# Shaping a nanobody against shikimate kinase

An arginine stands out at this site on Halolactibacillus shikimate kinase, offering a charged tip, a long hydrocarbon stem and a place in a loop beside a proline and a leucine. What should a nanobody present to such a surface? Nothing here comes from an assay: every structure and every effect on binding is a model's prediction.

Target sequence: MTPIYLVGFMGSGKTTVGKALAELKQQPLIDLDQLIEQQEKKPITAIFKDDGEAYFRQVEHDALIQTFEYEGIVSTGGGVIERADNRAWLTDKQVVFLETPWSMIVERLKHDKTRPLWQQGLAEKEHLFNRRQPFYEEVSRCVIDTRISTPTELAKRIMTQLGR

Starting nanobody: QVQLQESGGGLVQAGGSLRLSCAASGNLTRDSLMGWYRQAPGKERELVAGISSGGSTNYADSVKGRFTISRDNAKNTVYLQMNSLKPEDTAVYYCAVEDYLSPGSDYYENYWGQGTQVTVSS

Backbone model:
């Protein structure tokens, strides 16, 4: 069974919905960022500092392709769709876009204690959000509106829409 | 490794002014966010003001019109000009930096200063 890939902006619920989907399917959740850190044997922040962004994006691409060998759910980083070859690779995969409105992203992340200054520069962040939306749409097989459903309900909708 | 050093705290009478500074050692990216939190005795740490690398600002409602945040990107330094101080502003003020390591803020590091005491007497 090929993996299901979850894409979406930060705060869209990829990890939470991914966990619910993995539980319902009794399959593992693969966090792409964690896989990269395990293989590089250091945090992504250290990869950026030591080796730079171009190196990070290459190892992200290689790890993304490697996930196709697994069964399960793959949650991706919000920037996975930034490289054109990642988008090209994803277009024929089981990709789900978790679509969350900007206002809801802001509400979720203002309560996130791991991002104490996230609310600064909202105009720049909204620009990024809008720039990425067509990339998420480009790679996705289905789009799931996250506004009014629980993670379990969203997971059931994903299974129905993908016929899984 | 980035370290933050606050300065400019102290004792001031109500209605007075103070200017806080926070210098970051090490290199920050162009997309860093800087700001000030405060923690009064018995209370949770709360955001006071923040500023983006492009100069966009945000303030807690309790300080709007009285406090002004600014930054000097060449010196990696953020400032908080505090005017019309009230006893309620008494707190330890902490500098915070969120340094974005990638375009789009997907990966970042947070840094905190050790704090500087501001005491406003009535």
């Amino acid at each position: 069974m090929t993996p299901i890939y979850l894409v979406g902006f930060m705060g869209s619920g990829k990890t939470t919905v991914g966990k619910a989907l993995a539980e319902l399917k009794q399959q593992p959740l693969i966090d792409l960022d964690q896989l990269i850190e395990q293989q590089e044997k250091k945090p992504i922040t250290a990869i950026f500092k030591d080796d730079g962004e171009a190196y990070f994006r290459q190892v992200e691409h290689d790890a993304l392709i490697q996930t196709f060998e697994y069964e399960g759910i793959v949650s991706t980083g919000g920037g996975v769709i930034e490289r054109a070859d990642n988008r090209a690779w994803l277009t024929d995969k089981q990709v789900v876009f978790l679509e969350t409105p900007w206002s809801m992203i802001v509400e979720r992340l203002k309560h996130d204690k791991t991002r104490p200054l996230w609310q600064q520069g909202l105009a720049e962040k909204e620009h990024l959000f809008n720039r990425r939306q067509p990339f998420y749409e480009e790679v996705s097989r289905c789009v799931i509106d996250t506004r009014i459903s629980t993670p379990t309900e969203l997971a059931k909708r994903i299974m129905t829409q993908l016929g899984r | 490794q980035v370290q933050l050093q606050e300065s400019g705290g102290g004792l001031v009478q109500a209605g007075g002014s103070l200017r806080l500074s926070c210098a970051a050692s090490g290199n920050l990216t162009r997309d860093s966010l800087m700001g000030w939190y405060r923690q009064a005795p018995g209370k949770e740490r709360e955001l006071v003001a923040g500023i983006s690398s492009g100069g966009s600002t945000n303030y807690a409602d309790s300080v709007k019109g009285r406090f002004t945040i600014s930054r000097d990107n060449a010196k990696n330094t953020v400032y908080l000009q505090m005017n019309s101080l009230k006893p309620e502003d008494t707190a330890v003020y902490y500098c915070a930096v969120e340094d974005y390591l990638s375009p789009g803020s997907d990966y970042y590091e947070n840094y905190w200063g050790q704090g500087t005491q501001v005491t406003v007497s009535s």

Numbering runs sequentially along each chain, without an antibody scheme. The binder's CDR3 loop supplies most starting contacts, reaching the target loop around Arg115 and the helical surface around Phe48. Framework residues Tyr37 and Trp112 rest on target Pro116. Each step alters the incumbent, the best design so far, and its swaps carry forward only if the variant takes over.

## Step 1: p.Gly50Asn and p.Tyr108Asn

Problem: With these swaps in CDR2 and CDR3, would you expect a stronger or weaker binder?

Solution: Far weaker, the model predicts. Binder Gly50 only grazes target Gln120, whereas Tyr108 hydrogen-bonds to target Thr114 and lies against it and Arg115. The variant cannot be placed reliably, and either swap could be responsible.

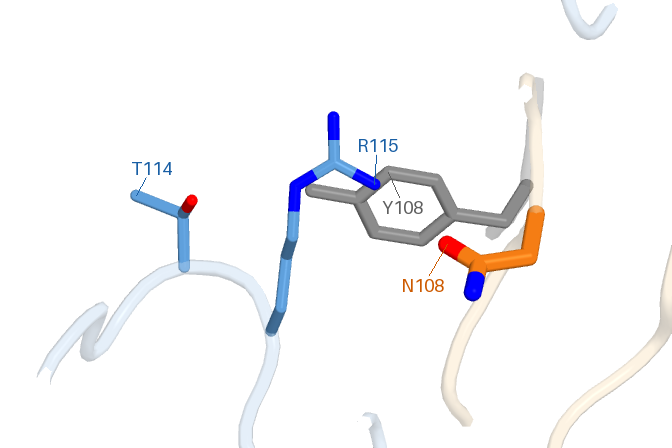
Close-up of p.Tyr108Asn, with the old side chain gray, the new one orange, and target Thr114 and Arg115 blue. Dashes in these pictures mark polar contacts in a single prediction; some don't hold up in repeat predictions, and the text doesn't count them.

## Step 2: p.Gly104Arg and p.Tyr108Gly

Problem: Do these CDR3 swaps tighten or loosen the modelled complex?

Solution: They loosen it greatly, leaving no trustworthy pose. Binder Gly104 brushes target Met10 and Leu128, where arginine may lack room, and glycine at 108 removes the ring lying on target Thr114 and Arg115. We cannot separate these effects.

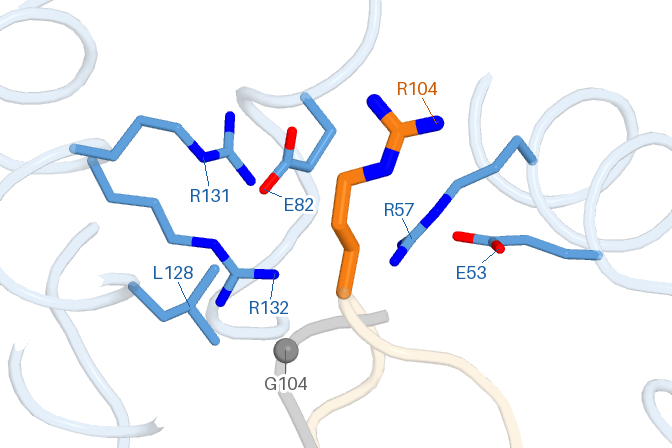
The p.Gly104Arg swap with target Glu53, Leu128 and Arg132.

## Step 3: p.Pro103Trp and p.Asp106Thr

Problem: Is this CDR3 pair a predicted upgrade?

Solution: No, a steep downgrade, with no dependable placement. Neutral threonine cannot reproduce the salt bridge from binder Asp106 to target Arg132, and tryptophan adds bulk where Pro103 skims target Glu53. Either might be costly.

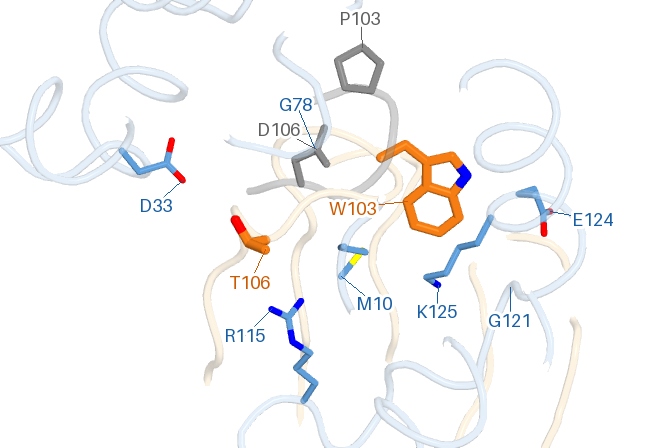
The p.Pro103Trp and p.Asp106Thr swaps with target Met10, Gly78, Arg115 and Lys125.

## Step 4: p.Gly35Lys and p.Glu109Asp

Problem: Would these swaps help or hurt the predicted interaction?

Solution: Hurt, badly, and the pose becomes uncertain. In CDR1, Gly35 lightly meets target Leu117, a greasy neighbour for a lysine. In CDR3, Glu109 hydrogen-bonds to target Thr45 and pairs with Lys49, partners the shorter aspartate may struggle to reach.

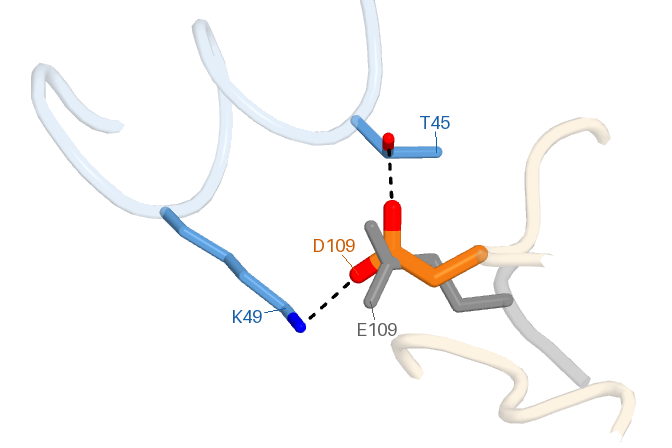
The p.Glu109Asp swap with target Thr45 and Lys49.

## Step 5: p.Tyr107Asp

Problem: Compare this variant with the incumbent: which is predicted to bind more tightly?

Solution: The incumbent, by far. Its CDR3 Tyr107 nestles against target Ile44, Phe48 and Phe56 and hydrogen-bonds to target Asp33. The variant finds no convincing pose, probably because aspartate abandons the hydrophobic patch and brings negative charge toward another aspartate.

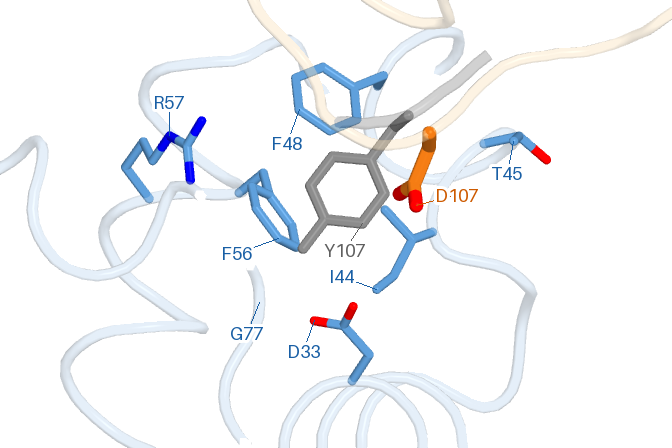
The p.Tyr107Asp variant laid onto the earlier pose, with target Asp33, Ile44, Phe48 and Phe56.

## Step 6: p.Asp106Asn and p.Tyr107Pro

Problem: After these CDR3 swaps, would you call the binder stronger or weaker?

Solution: Much weaker in prediction, with its placement unresolved. Asparagine removes the charge that pairs with target Arg132. Proline removes the aromatic ring and hydroxyl just discussed, and may also bend the loop.

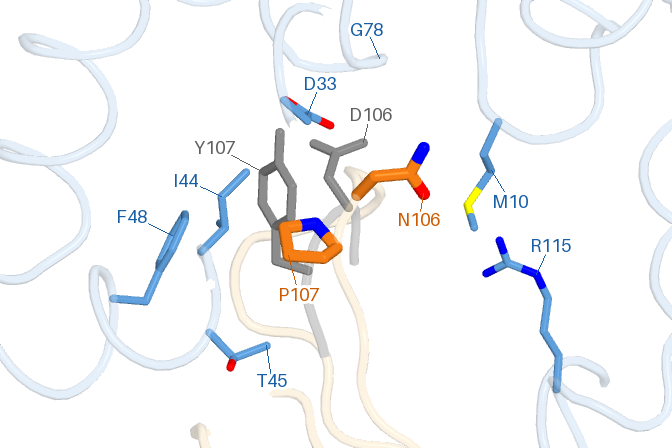
The p.Asp106Asn and p.Tyr107Pro swaps with target Asp33, Ile44, Phe48 and Gly78.

## Step 7: p.Leu101Phe and p.Ser102Gly

Problem: In the model, does this CDR3 pair tighten or loosen the complex?

Solution: It tightens the complex, and the variant becomes the incumbent. Binder Phe101 covers target Thr45, Phe48 and Lys49 as leucine does, while Gly102 trades serine's packing on Phe48 for glancing contact with it and Glu53. Elsewhere, binder Glu98 gains a salt bridge to target Arg115, and binder Tyr111 loses its hydrogen bond to Lys49. A broad ring may suit target Phe48, or glycine may let the loop settle; neither swap earns sole credit.

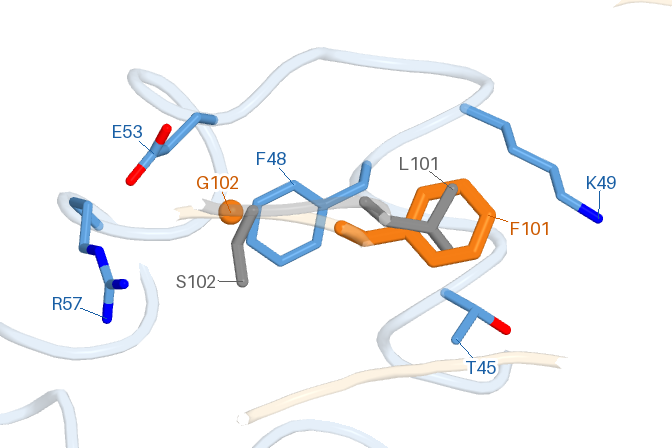
The p.Leu101Phe and p.Ser102Gly swaps with target Thr45, Phe48, Lys49 and Glu53.

## Step 8: p.Ser105Val and p.Tyr107Ile

Problem: Do these CDR3 swaps amount to an upgrade?

Solution: No, a large predicted downgrade. Binder Ser105 touches target Met10 and hydrogen-bonds to Arg115, but valine lies against Phe48 and Phe56 instead. Of tyrosine's partners, Ile107 keeps only target Ile44. Binder Asp99 and Pro103 gain contacts while Glu98 loses its bond to target Leu117, suggesting an unfavorable rearrangement of the loop.

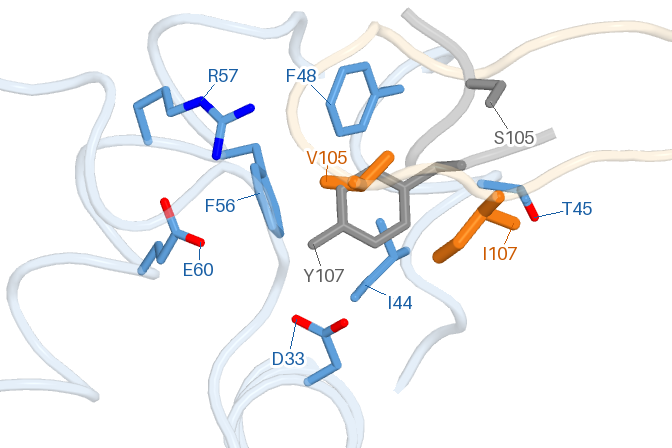
The p.Ser105Val and p.Tyr107Ile swaps with target Asp33, Ile44, Phe48 and Phe56.

## Step 9: p.Glu98Ile

Problem: Would this CDR3 swap help or hurt the computed interaction?

Solution: Neither, really, so the incumbent stays. Binder Glu98 pairs with target Arg115 and hydrogen-bonds to the Leu117 backbone; isoleucine instead lies along Arg115, Pro116 and Leu117. Binder Tyr37 moves its hydrogen bond from the backbone of Pro116 to that of Leu117. Nonpolar packing apparently offsets the lost polar bonds.

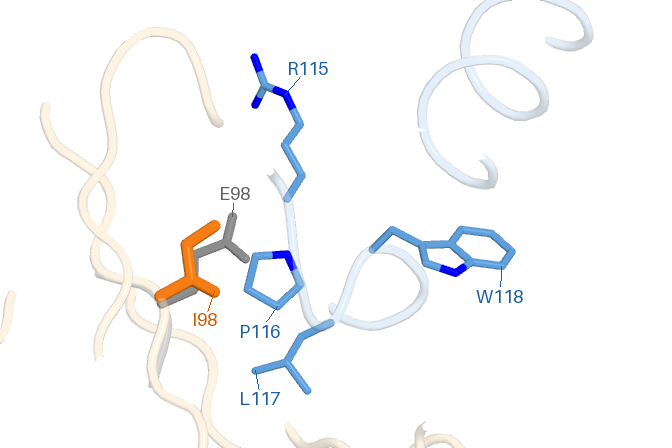
The p.Glu98Ile swap with target Arg115, Pro116 and Leu117.

## Step 10: p.Glu98Tyr and p.Tyr108Gln

Problem: Which should bind more tightly, this CDR3 variant or the incumbent?

Solution: The incumbent, by a wide predicted margin. Binder Tyr98 hydrogen-bonds to target Arg115 and rests on it and Pro116, but the salt bridge and the bond to Leu117 vanish. Gln108 scarcely reaches the target, giving up tyrosine's hold on Thr114 and Arg115. Binder Tyr37 and Ser105 also lose hydrogen bonds to that loop.

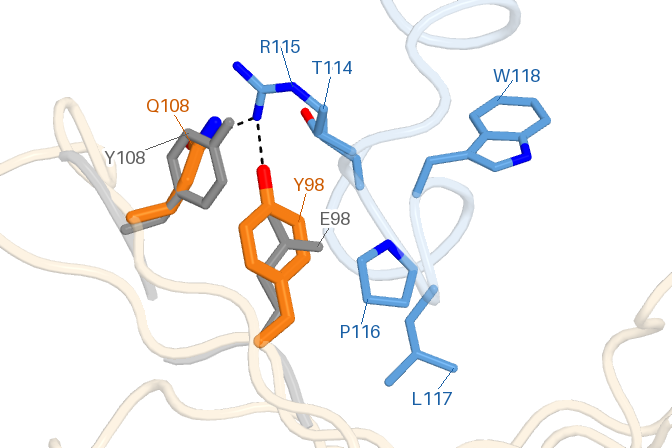
The p.Glu98Tyr and p.Tyr108Gln swaps with target Thr114, Arg115, Pro116 and Leu117.

## Step 11: p.Glu98Tyr

Problem: Made alone, does this swap give a stronger or weaker binder?

Solution: Weaker, by prediction. Tyrosine trades glutamate's polar bonds for packing on target Arg115, Pro116 and Leu117. Isoleucine does likewise without penalty, so contacts alone do not explain the loss; the ring may fit less comfortably. The deeper fall in step 10 suggests that replacing binder Tyr108 adds its own cost.

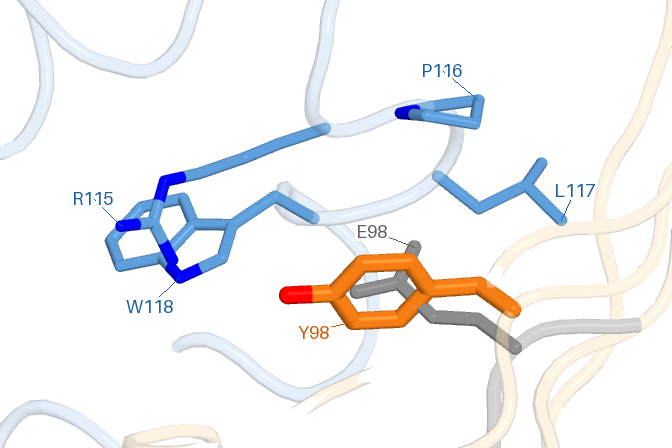
The p.Glu98Tyr swap with target Arg115, Pro116, Leu117 and Trp118.

## Step 12: p.Gly54Arg and p.Pro103Lys

Problem: Do these added positive charges tighten or loosen the modelled complex?

Solution: They tighten it, and both carry forward. In CDR2, Gly54 has no lasting contact, whereas arginine reaches target Glu124 to form a salt bridge. In CDR3, Lys103 replaces proline's faint contacts with a backbone hydrogen bond to target Glu53, and binder Asp106 settles against target Gly78. Matching the target's acidic residues plausibly helps, though this step cannot divide the credit.

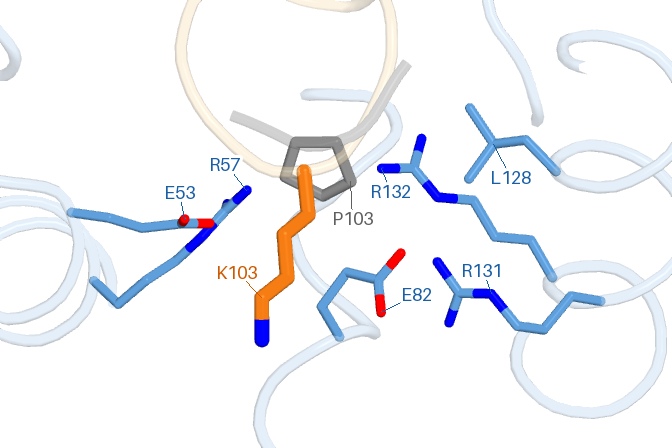
The p.Pro103Lys swap with target Glu53, Glu82 and Arg132.

## Step 13: p.Leu33Asp

Problem: Is this CDR1 swap an upgrade?

Solution: Yes, a predicted upgrade, and the new incumbent. Binder Asp33 preserves leucine's packing against target Leu117 and Gln120 and adds a salt bridge to Lys125, the likely source of the gain. Binder Ala96 also meets Leu117, while Tyr108 stops resting on target Thr114.

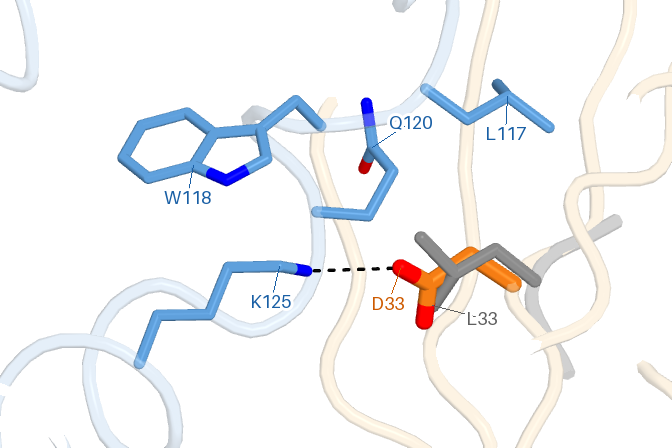
The p.Leu33Asp swap with target Leu117, Gln120 and Lys125.

## Step 14: p.Gly102Arg and p.Lys103His

Problem: Would these CDR3 swaps help or hurt?

Solution: Hurt, according to the model. Binder Arg102 merely grazes target Glu53, without glycine's light touch on Phe48. His103 hydrogen-bonds to target Arg131 in place of the backbone bonds Lys103 now makes to Glu53 and Arg132. These contacts leave the cause unclear.

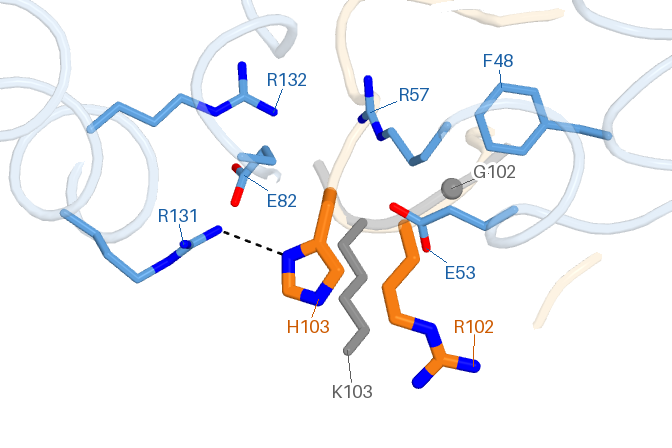
The p.Gly102Arg and p.Lys103His swaps with target Phe48, Glu53, Arg131 and Arg132.

## Step 15: p.Asp33Gly

Problem: Set this CDR1 variant beside the incumbent: which has the tighter predicted hold?

Solution: The incumbent, by a long way. Glycine loses the packing on target Leu117 and Gln120 along with the bridge to Lys125, and the pose shifts. Since uncharged leucine serves here earlier, the missing side chain probably matters beyond its charge.

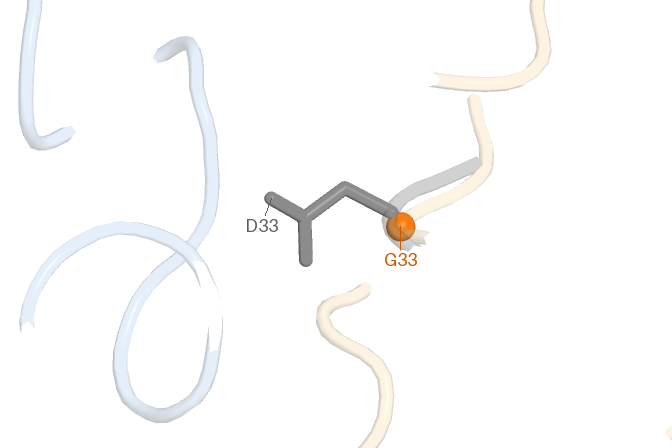
The p.Asp33Gly swap, with the old binder laid onto the new pose.

## Step 16: p.Arg30Ser and p.Lys103Pro

Problem: Would you expect this pair to make a stronger or weaker binder?

Solution: Neither; predicted binding is comparable, and the incumbent stays. CDR1 position 30 makes no persistent contact with either side chain. Binder Pro103 gives up the backbone bonds to target Glu53 and Arg132 but leans on Glu53, perhaps compensating.

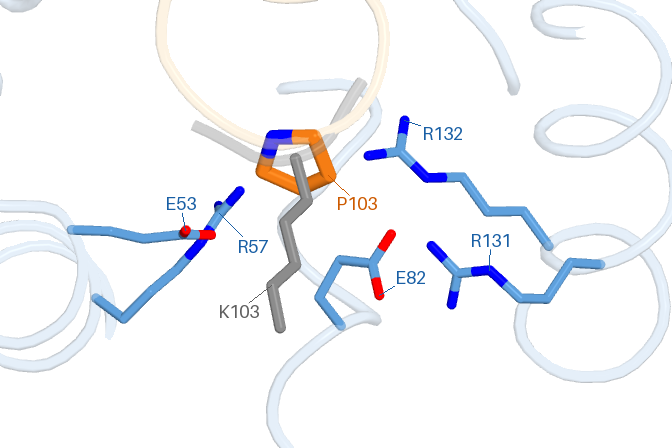
The p.Lys103Pro swap with target Glu53, Arg57 and Arg132.

## Step 17: p.Ser32Asn and p.Lys103Pro

Problem: Does this pair tighten or loosen the computed complex?

Solution: Neither appreciably, so it is not kept. CDR1 position 32 has no steady partner before or after, and Pro103 again rests on target Glu53. Binder Ser105 gains a hydrogen bond to target Arg115, while Asp106 leaves target Gly78.

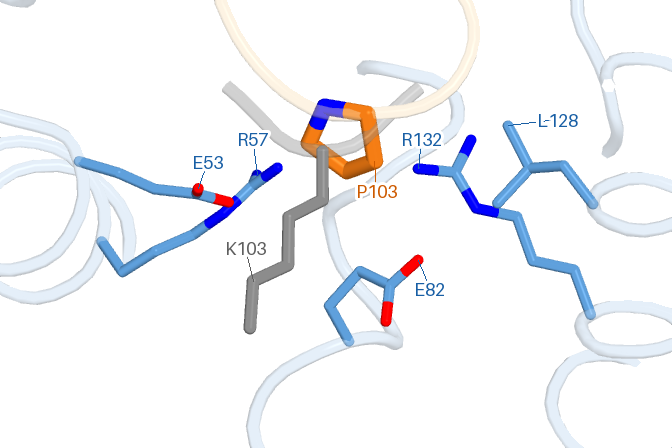
The p.Lys103Pro swap with target Glu53, Leu128 and Arg132.

## Step 18: p.Lys103Pro

Problem: Is this swap an upgrade by itself?

Solution: No, more of a predicted sidegrade, and lysine stays. Packing on target Glu53 again replaces the backbone bonds, and binder Asp106 loses its contact with target Gly78. Because restoring proline changes so little, binder Arg54 is the likelier source of the gain in step 12.

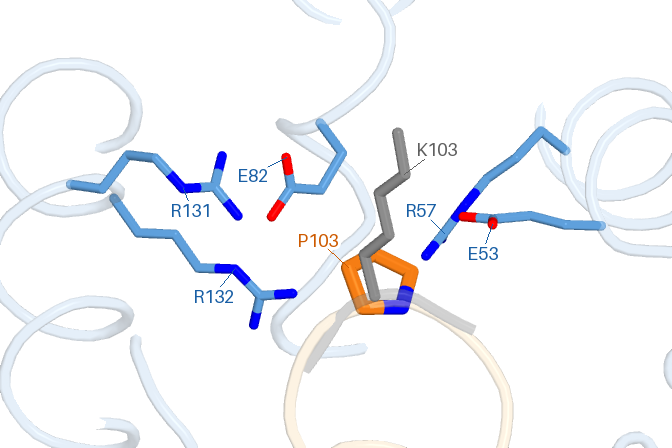
The p.Lys103Pro swap with target Glu53, Glu82, Arg131 and Arg132.

## What does this target want?

The best design is the incumbent from step 13, predicted to be far better than the start, with a confidently modelled interface. It carries p.Leu33Asp, p.Gly54Arg, p.Leu101Phe, p.Ser102Gly and p.Pro103Lys.

Final sequence: QVQLQESGGGLVQAGGSLRLSCAASGNLTRDSDMGWYRQAPGKERELVAGISSRGSTNYADSVKGRFTISRDNAKNTVYLQMNSLKPEDTAVYYCAVEDYFGKGSDYYENYWGQGTQVTVSS

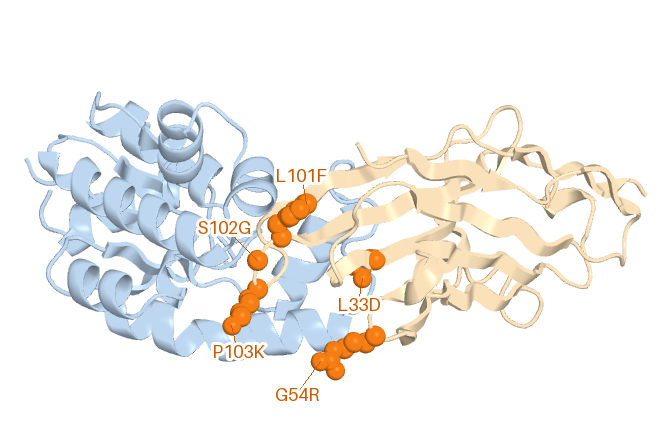
The whole final complex, with the target pale blue, the binder pale orange and side chains that differ from the start as orange spheres.

The predictions favor aromatic side chains around target Phe48: above all binder Tyr107, whose hydroxyl can reach target Asp33, and also Phe101 in company with Gly102. Along the target's Arg115 loop, they favor keeping binder Tyr108 and either glutamate or isoleucine at 98. Binder Tyr37, Asn110 and Trp112 also meet that loop, though none is varied here.

They also favor matched charges: binder Asp33 opposite target Lys125, and probably Arg54 near target Glu124, although that pair only packs together in the final model. Binder Asp106 and Glu109 bridge to target Arg132 and Lys49 respectively and seem worth keeping, but neither is changed alone.

Binder position 103 accepts lysine or proline, and 30 and 32 tolerate the swaps tried. The predictions argue against aspartate at 107, glycine at 33 and tyrosine at 98. Less certainly, since the evidence comes from paired swaps, they discourage replacing Ser105 or enlarging the glycines at 35, 50 and 104.